Biochemist: A tyrosine lies amid this site on the head decoration protein, touched by an arginine and a leucine from a two-helix minibinder.

The target is: MRKNEFECKPDNLIISGQTGFQTINISIESGAFKRGTLMAFVKIDADTNVVTVAQIDPAGEESAKLPYCILVNDIDATDAPKRGVGYASGTFNSRSVILPGAMKVSDVYQACRDIGLFLNYAVPNE

The starting binder is: SPELQQFLQNQLFFRKRTLKLMELEVRKAKSPKKQAETVRIFFNLIANEMAQRRREFLERLAQ

Folding the sequences together gives this model.
């Protein structure tokens, strides 16, 4: 049986039946973040082309406020930088995307859509 | 084919995002030399990542 590197887990982040997600390799320099965290660009290593990301910051400067990817797996970089994987495109349950503080989906919806991160509202179970 | 169209659309999204980031980073550069280096870095990122995605797509089709 073949195993996928980022096999979809039973959660609500990825909307079922959707195709067209893409992943990218990223690095996180500090902090701990869960799957589904909306990440922004920090910097790029000129030699390796590895992009460093951090959680999007509504109070940050220009690129720090712009969506870059949605984190694929939990990453804990509190003790040292860690490599990880982000979704660069796809369709996601907006309720499962993790945003900082009081930031709302409406604050990032268009910017995410512009780069292929489609944040859809899932109909609540009731 | 729907798979090919989705692949091409994802390549365009990546390029659009990366060019936007390049624009922002170029504005931070304080000299023409730094601006040129920034452009080179981002063009290398675009070329390398799009080529890797093309290889991965072709491998999936071969299966």
């Amino acid at each position: 049986m073949r195993k996928n590197e980022f096999e979809c887990k039973p959660d609500n982040l990825i909307i079922s039946g959707q195709t067209g997600f893409q992943t990218i390799n990223i690095s996180i320099e500090s902090g701990a973040f869960k799957r589904g965290t909306l990440m922004a660009f920090v910097k790029i290593d000129a030699d390796t082309n590895v992009v460093t990301v951090a959680q999007i910051d509504p109070a940050g400067e220009e690129s720090a406020k712009l969506p870059y990817c949605i984190l694929v797996n939990d990453i804990d970089a509190t003790d040292a930088p860690k490599r990880g994987v982000g979704y660069a495109s796809g369709t996601f349950n907006s309720r499962s995307v993790i945003l900082p503080g009081a930031m709302k989906v409406s604050d990032v919806y268009q910017a995410c859509r512009d780069i292929g991160l489609f944040l859809n509202y899932a109909v609540p179970n009731e | 084919s729907p798979e090919l169209q989705q692949f091409l659309q994802n390549q365009l999204f990546f390029r659009k995002r990366t060019l936007k980031l390049m624009e922002l980073e170029v504005r931070k550069a304080k000299s023409p030399k730094k601006q040129a280096e920034t452009v080179r870095i981002f063009f290398n990122l675009i070329a390398n990542e799009m080529a890797q995605r093309r290889r991965e797509f072709l491998e999936r089709l071969a299966q």

Structural biologist: Every structure and outcome here is computed by a prediction model, with no binding measured.

Biochemist: Is changing binder phenylalanine 42 to isoleucine an upgrade over the start?

Structural biologist: No, it's a large predicted downgrade. Phe42, in the second helix, rests against target Phe41 and Ile44, and with isoleucine the binder cannot be placed reliably. A smaller, branched side chain probably can't cover that hydrophobic patch as the ring does.

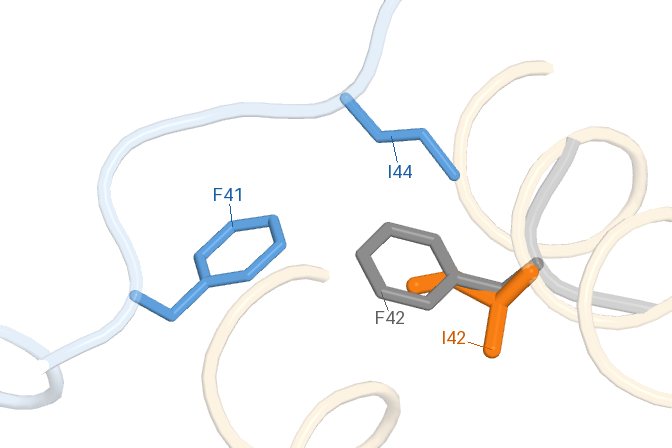
Binder phenylalanine 42 (gray) to isoleucine (orange), with target Phe41 and Ile44 (blue). Throughout, dashed lines are the polar contacts of just the one model drawn; some don't hold up in repeat predictions, and the text doesn't count them.

Biochemist: Would glutamine 63 to valine bind better or worse?

Structural biologist: About the same, by prediction. Neither residue, at the binder's tip, holds a target contact. Binder Arg17 loses a hydrogen bond to the target Tyr68 backbone, at no apparent cost.

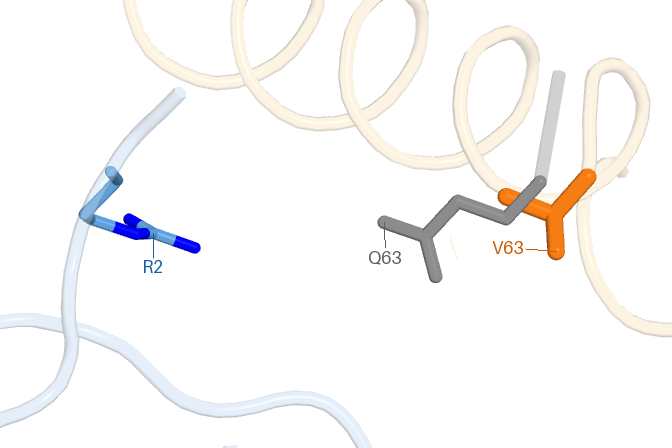
Glutamine 63 to valine, with target Arg2.

Biochemist: I'm tempted to drop phenylalanine 13 to alanine. Would I miss a better binder?

Structural biologist: No, predicted binding declines. Phe13, in the first helix, lies against target Ile115, Gly116 and Phe118. With alanine the binder's placement becomes uncertain, presumably because a methyl group leaves that surface uncovered.

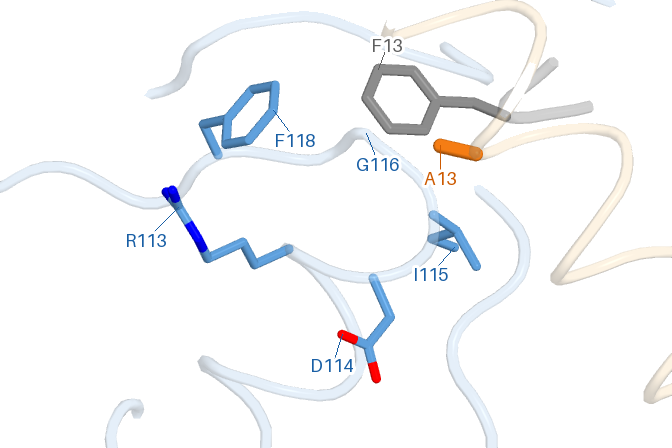
Phenylalanine 13 to alanine, with target Ile115, Gly116 and Phe118.

Biochemist: Would you keep leucine 45 to phenylalanine or drop it?

Structural biologist: Keep it; modelled binding improves, making this the best design so far. From the second helix, leucine reaches only target Ile44, while phenylalanine also meets Asn49 and Val51. The broader ring likely buries more of these target strands.

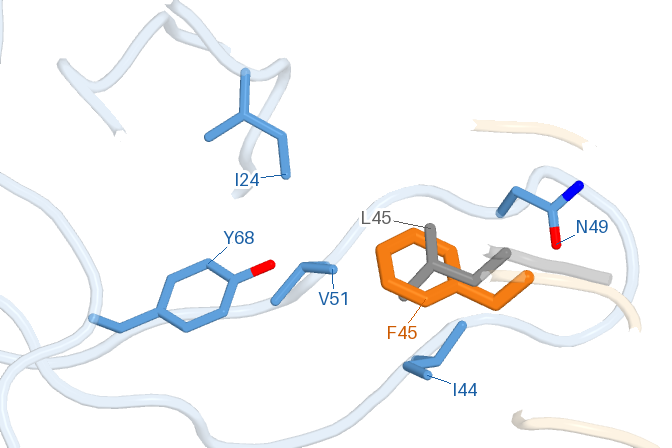
Leucine 45 to phenylalanine, with target Ile44, Asn49 and Val51.

Biochemist: Does leucine 21 to isoleucine, with glutamate 25 to asparagine, strengthen binding?

Structural biologist: No, it's predicted to weaken. Either residue at 21 sits against target Phe41 and Tyr68, while position 25 trades a faint touch on target Ser63 for one on Phe41. These contacts don't explain the loss or say which substitution causes it.

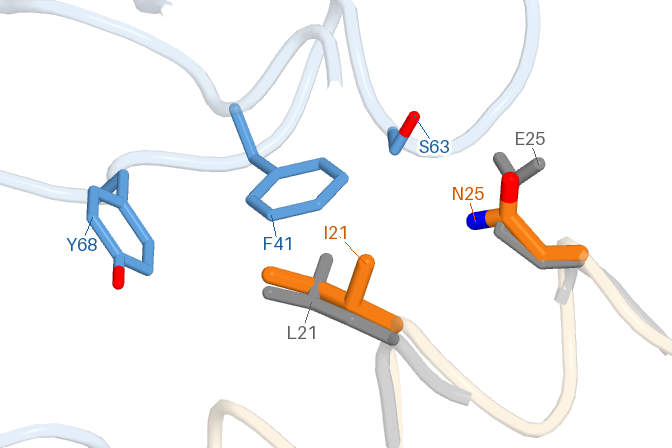
Leucine 21 to isoleucine and glutamate 25 to asparagine, with target Phe41, Ser63 and Tyr68.

Biochemist: Does leucine 24 to glutamate, with glutamine 63 to arginine, favour binding or disfavour it?

Structural biologist: It strongly disfavours it in the model, which finds no dependable arrangement for the complex. Binder Leu24 lies against target Glu62 and Ser63, whereas binder Gln63 has no lasting partner. Repulsion between the glutamates is plausible, though neither substitution is isolated.

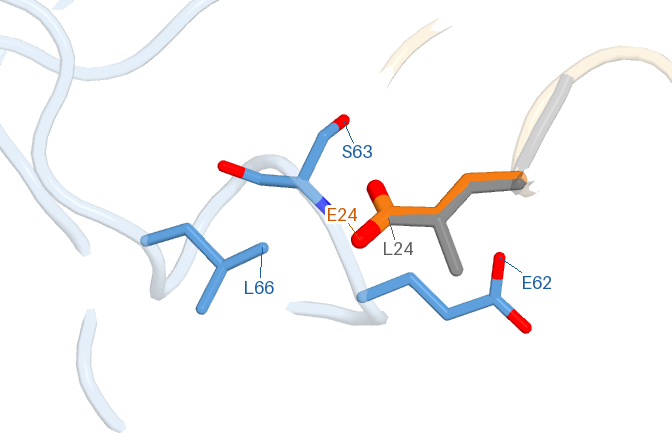
Leucine 24 to glutamate, overlaid on the earlier design's pose, with target Glu62, Ser63 and Leu66.

Biochemist: Is leucine 24 to isoleucine, with asparagine 48 to threonine, an upgrade?

Structural biologist: Yes, a predicted upgrade, and both join Phe45 in the best design so far. Binder Ile24 keeps target Glu62 but loses Ser63, position 48 still grazes target Asn49, and binder Arg17 gains target Leu66. Those small shifts give no clear cause, so the credit stays with the pair.

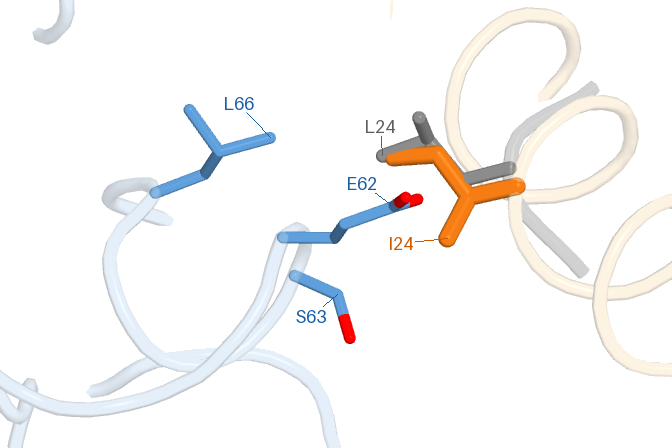
Leucine 24 to isoleucine, with target Glu62, Ser63 and Leu66.

Biochemist: Would glutamate 25 to glutamine, with phenylalanine 45 to valine, bind better or worse than that?

Structural biologist: Far worse, by prediction. Valine keeps target Ile44 and Asn49 but falls short of Val51, while Gln25 settles more firmly against target Phe41. Binder Phe13 also loses a contact with target Asp114. I suspect the missing ring, but the substitutions come together.

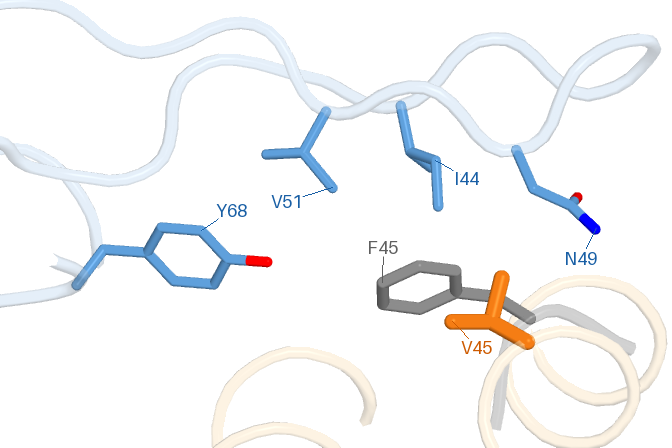
Phenylalanine 45 to valine, with target Ile44, Asn49 and Val51.

Biochemist: If I drop glutamate 56 to glutamine, do I miss a better binder?

Structural biologist: No, expected binding declines. Glu56, in the second helix, brushes target Gln22. Glutamine loses that touch, although binder Arg53 gains a hydrogen bond to the same residue. The contacts leave the decline unexplained.

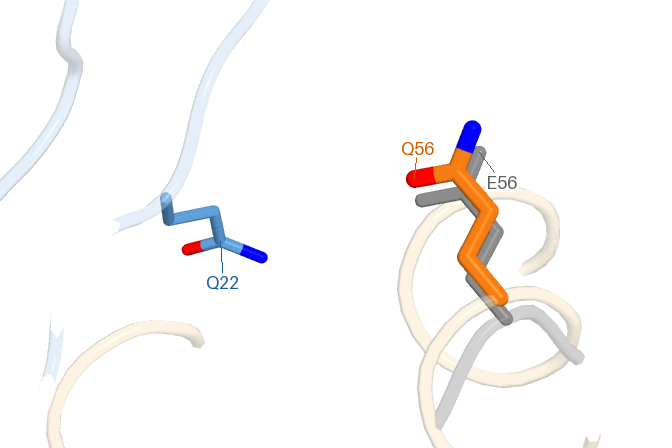
Glutamate 56 to glutamine, with target Gln22.

Biochemist: Would you keep or drop glutamate 56 to lysine?

Structural biologist: Drop it; predicted binding suffers. Lysine also loses the light touch on target Gln22. Both replacements remove a negative charge, so that charge may matter, perhaps by steadying the binder's own arginine-rich helix.

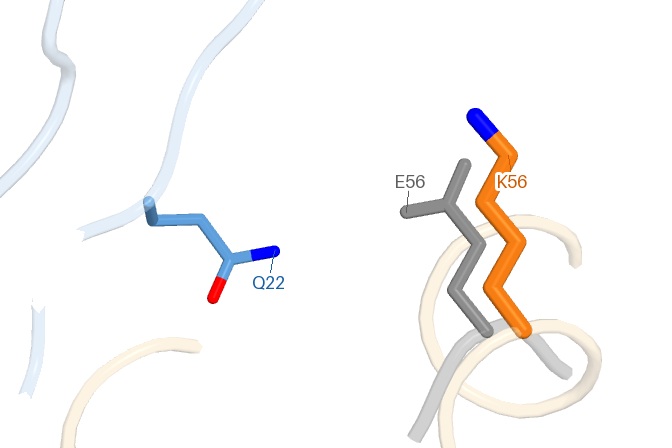
Glutamate 56 to lysine, with target Gln22.

Biochemist: Does leucine 21 to isoleucine alone strengthen binding?

Structural biologist: No, computed binding stays about the same, so leucine remains. Both isomers meet target Phe41 and Tyr68, with some contacts reshuffled elsewhere. That points to Asn25 as the trouble in the earlier pair, although the surrounding design differs now.

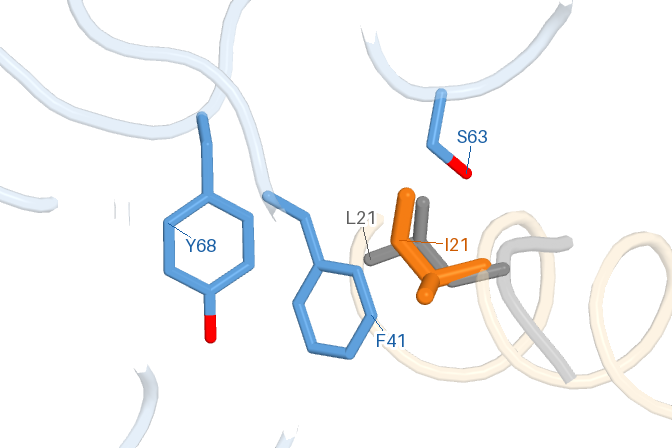
Leucine 21 to isoleucine, with target Phe41, Ser63 and Tyr68.

Biochemist: Does arginine 27 to histidine favour binding or disfavour it?

Structural biologist: Neither, the prediction suggests. Arg27 forms a salt bridge with target Glu62, and histidine has no stable contact. The bridge may be worth little, as is common where water competes for the charges.

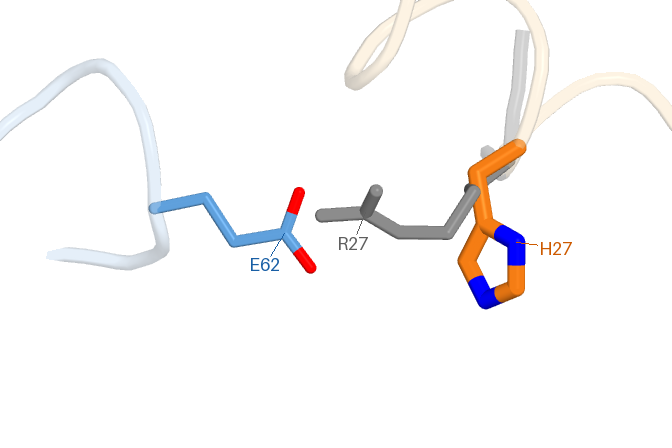
Arginine 27 to histidine, with target Glu62.

Biochemist: Is arginine 15 to leucine an upgrade?

Structural biologist: No, it's a predicted sideways move. Neither side chain engages the target from this spot on the first helix, and the shifts around binder Asn10 and Arg17 seem to have no net effect.

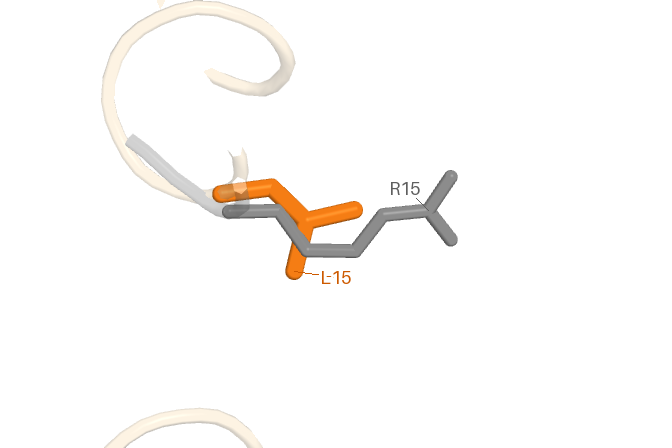
Arginine 15 to leucine, with no target residue near enough to draw.

Biochemist: Would glutamine 5 to glutamate, with leucine 21 to isoleucine, bind better or worse?

Structural biologist: Neither; modelled binding is about the same. Position 5 has no regular target partner before or after, and Ile21 again preserves the contacts with target Phe41 and Tyr68. Neither substitution carries forward.

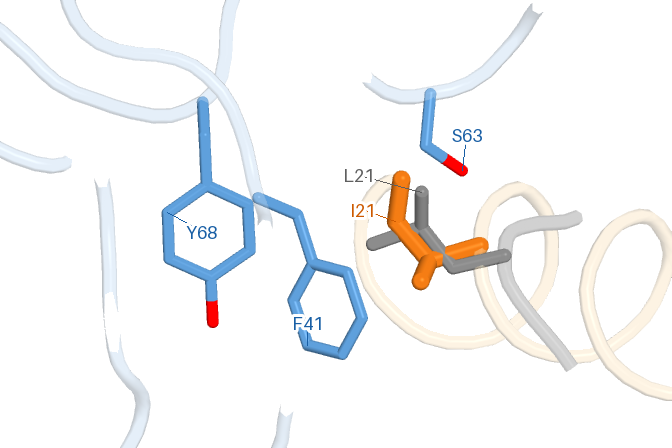
Leucine 21 to isoleucine, with target Phe41, Ser63 and Tyr68.

Biochemist: I'm tempted to drop binder isoleucine 24 to tyrosine. Would I miss a better binder?

Structural biologist: No, predicted binding declines. Tyrosine keeps target Glu62 and adds Leu66, while binder Arg17 leaves that leucine for target Tyr68. The ring may be awkwardly bulky here, though the contacts don't establish it. Touching more of the target needn't help.

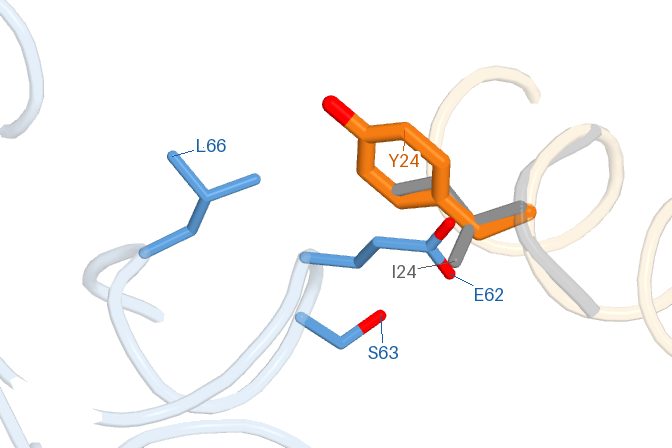
Binder isoleucine 24 to tyrosine, with target Glu62, Ser63 and Leu66.

Biochemist: Would you keep or drop phenylalanine 45 to tyrosine?

Structural biologist: Drop it; computed binding suffers. The ring still meets target Ile44, Asn49 and Val51, and it adds a hydrogen bond to target Tyr68. That bond perhaps fails to repay the cost of stripping water from the hydroxyl.

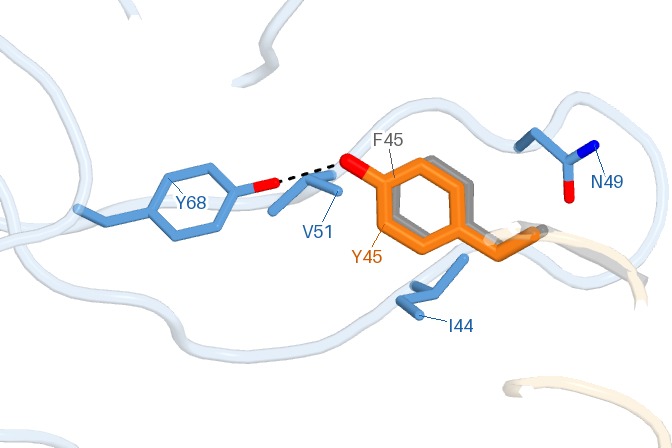
Phenylalanine 45 to tyrosine, with target Ile44, Asn49, Val51 and Tyr68.

Biochemist: Does phenylalanine 45 to serine strengthen binding?

Structural biologist: No, it's predicted to become far weaker. Serine only skims target Ile44 and Asn49 and misses Val51, and a new contact between binder Glu25 and target Phe41 doesn't compensate. Taken with leucine, valine and tyrosine, this suggests the patch prefers a large, wholly nonpolar side chain.

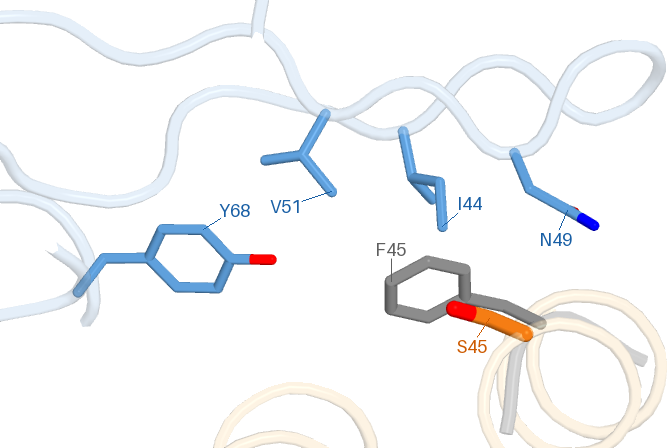
Phenylalanine 45 to serine, with target Ile44, Asn49 and Val51.

Biochemist: Does threonine 18 to histidine favour binding or disfavour it?

Structural biologist: It favours it in the model, giving a new best design so far. Threonine, in the first helix, has no lasting target contact, whereas histidine lies against target Tyr68 and hydrogen-bonds to it. Among other shifts, binder Phe14 gains target Ile24. The longer, polar ring probably suits a tyrosine by offering both a flat face and a bonding partner.

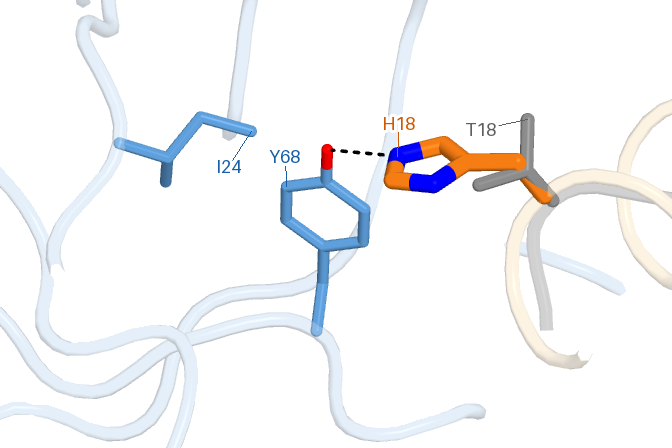
Threonine 18 to histidine, with target Ile24 and Tyr68.

Biochemist: Is phenylalanine 13 to tyrosine, with leucine 21 to asparagine, an upgrade over that?

Structural biologist: No, the prediction is a sideways move. Tyr13 keeps target Asp114, Ile115, Gly116 and Phe118, while Asn21 holds target Phe41 but loses Tyr68. Binder Lys16 and Ile24 gain target Asp114 and Ser63, respectively. Both substitutions may be tolerated, or their effects may cancel.

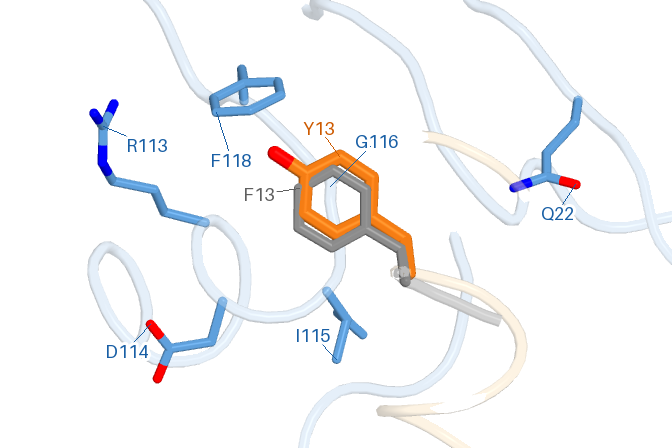
Phenylalanine 13 to tyrosine, with target Asp114, Ile115, Gly116 and Phe118.

Biochemist: Which design is best overall?

Structural biologist: The one carrying His18, Ile24, Phe45 and Thr48. It is predicted to bind far better than the start, with a confidently modelled interface.

Its sequence is: SPELQQFLQNQLFFRKRHLKLMEIEVRKAKSPKKQAETVRIFFNFIATEMAQRRREFLERLAQ

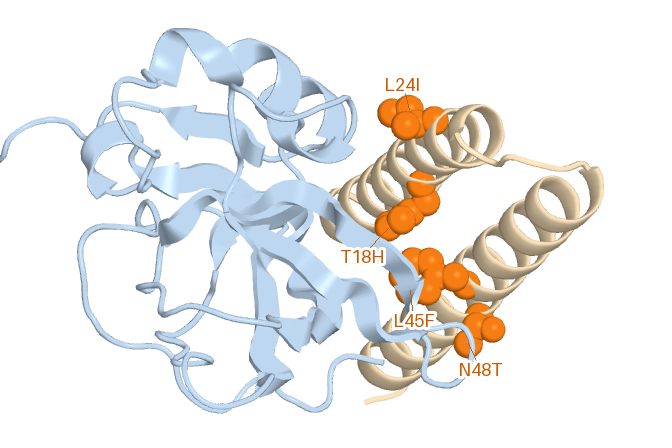
The final complex, with the target pale blue, the binder pale orange and side chains that differ from the start as orange spheres.

Biochemist: So what does this target want from a binder?

Structural biologist: The predictions favour three aromatic anchors: Phe42 on target Phe41 and Ile44, Phe45 across target Ile44, Asn49 and Val51, and a ring at 13 against target Ile115, Gly116 and Phe118. They also favour histidine at 18 to engage target Tyr68, glutamate at 56, and binder Ile24 paired with Thr48. Binder Asn10 and Arg17 supply hydrogen bonds, mostly to the target backbone, though no variant tests them.

Binder positions 5, 15, 27 and 63 look more forgiving, and 21 accepts isoleucine. The predictions argue against shrinking any anchor or putting tyrosine at 24 or 45. Less certainly, they warn against asparagine at 25 and a negative charge at 24, beside target Glu62.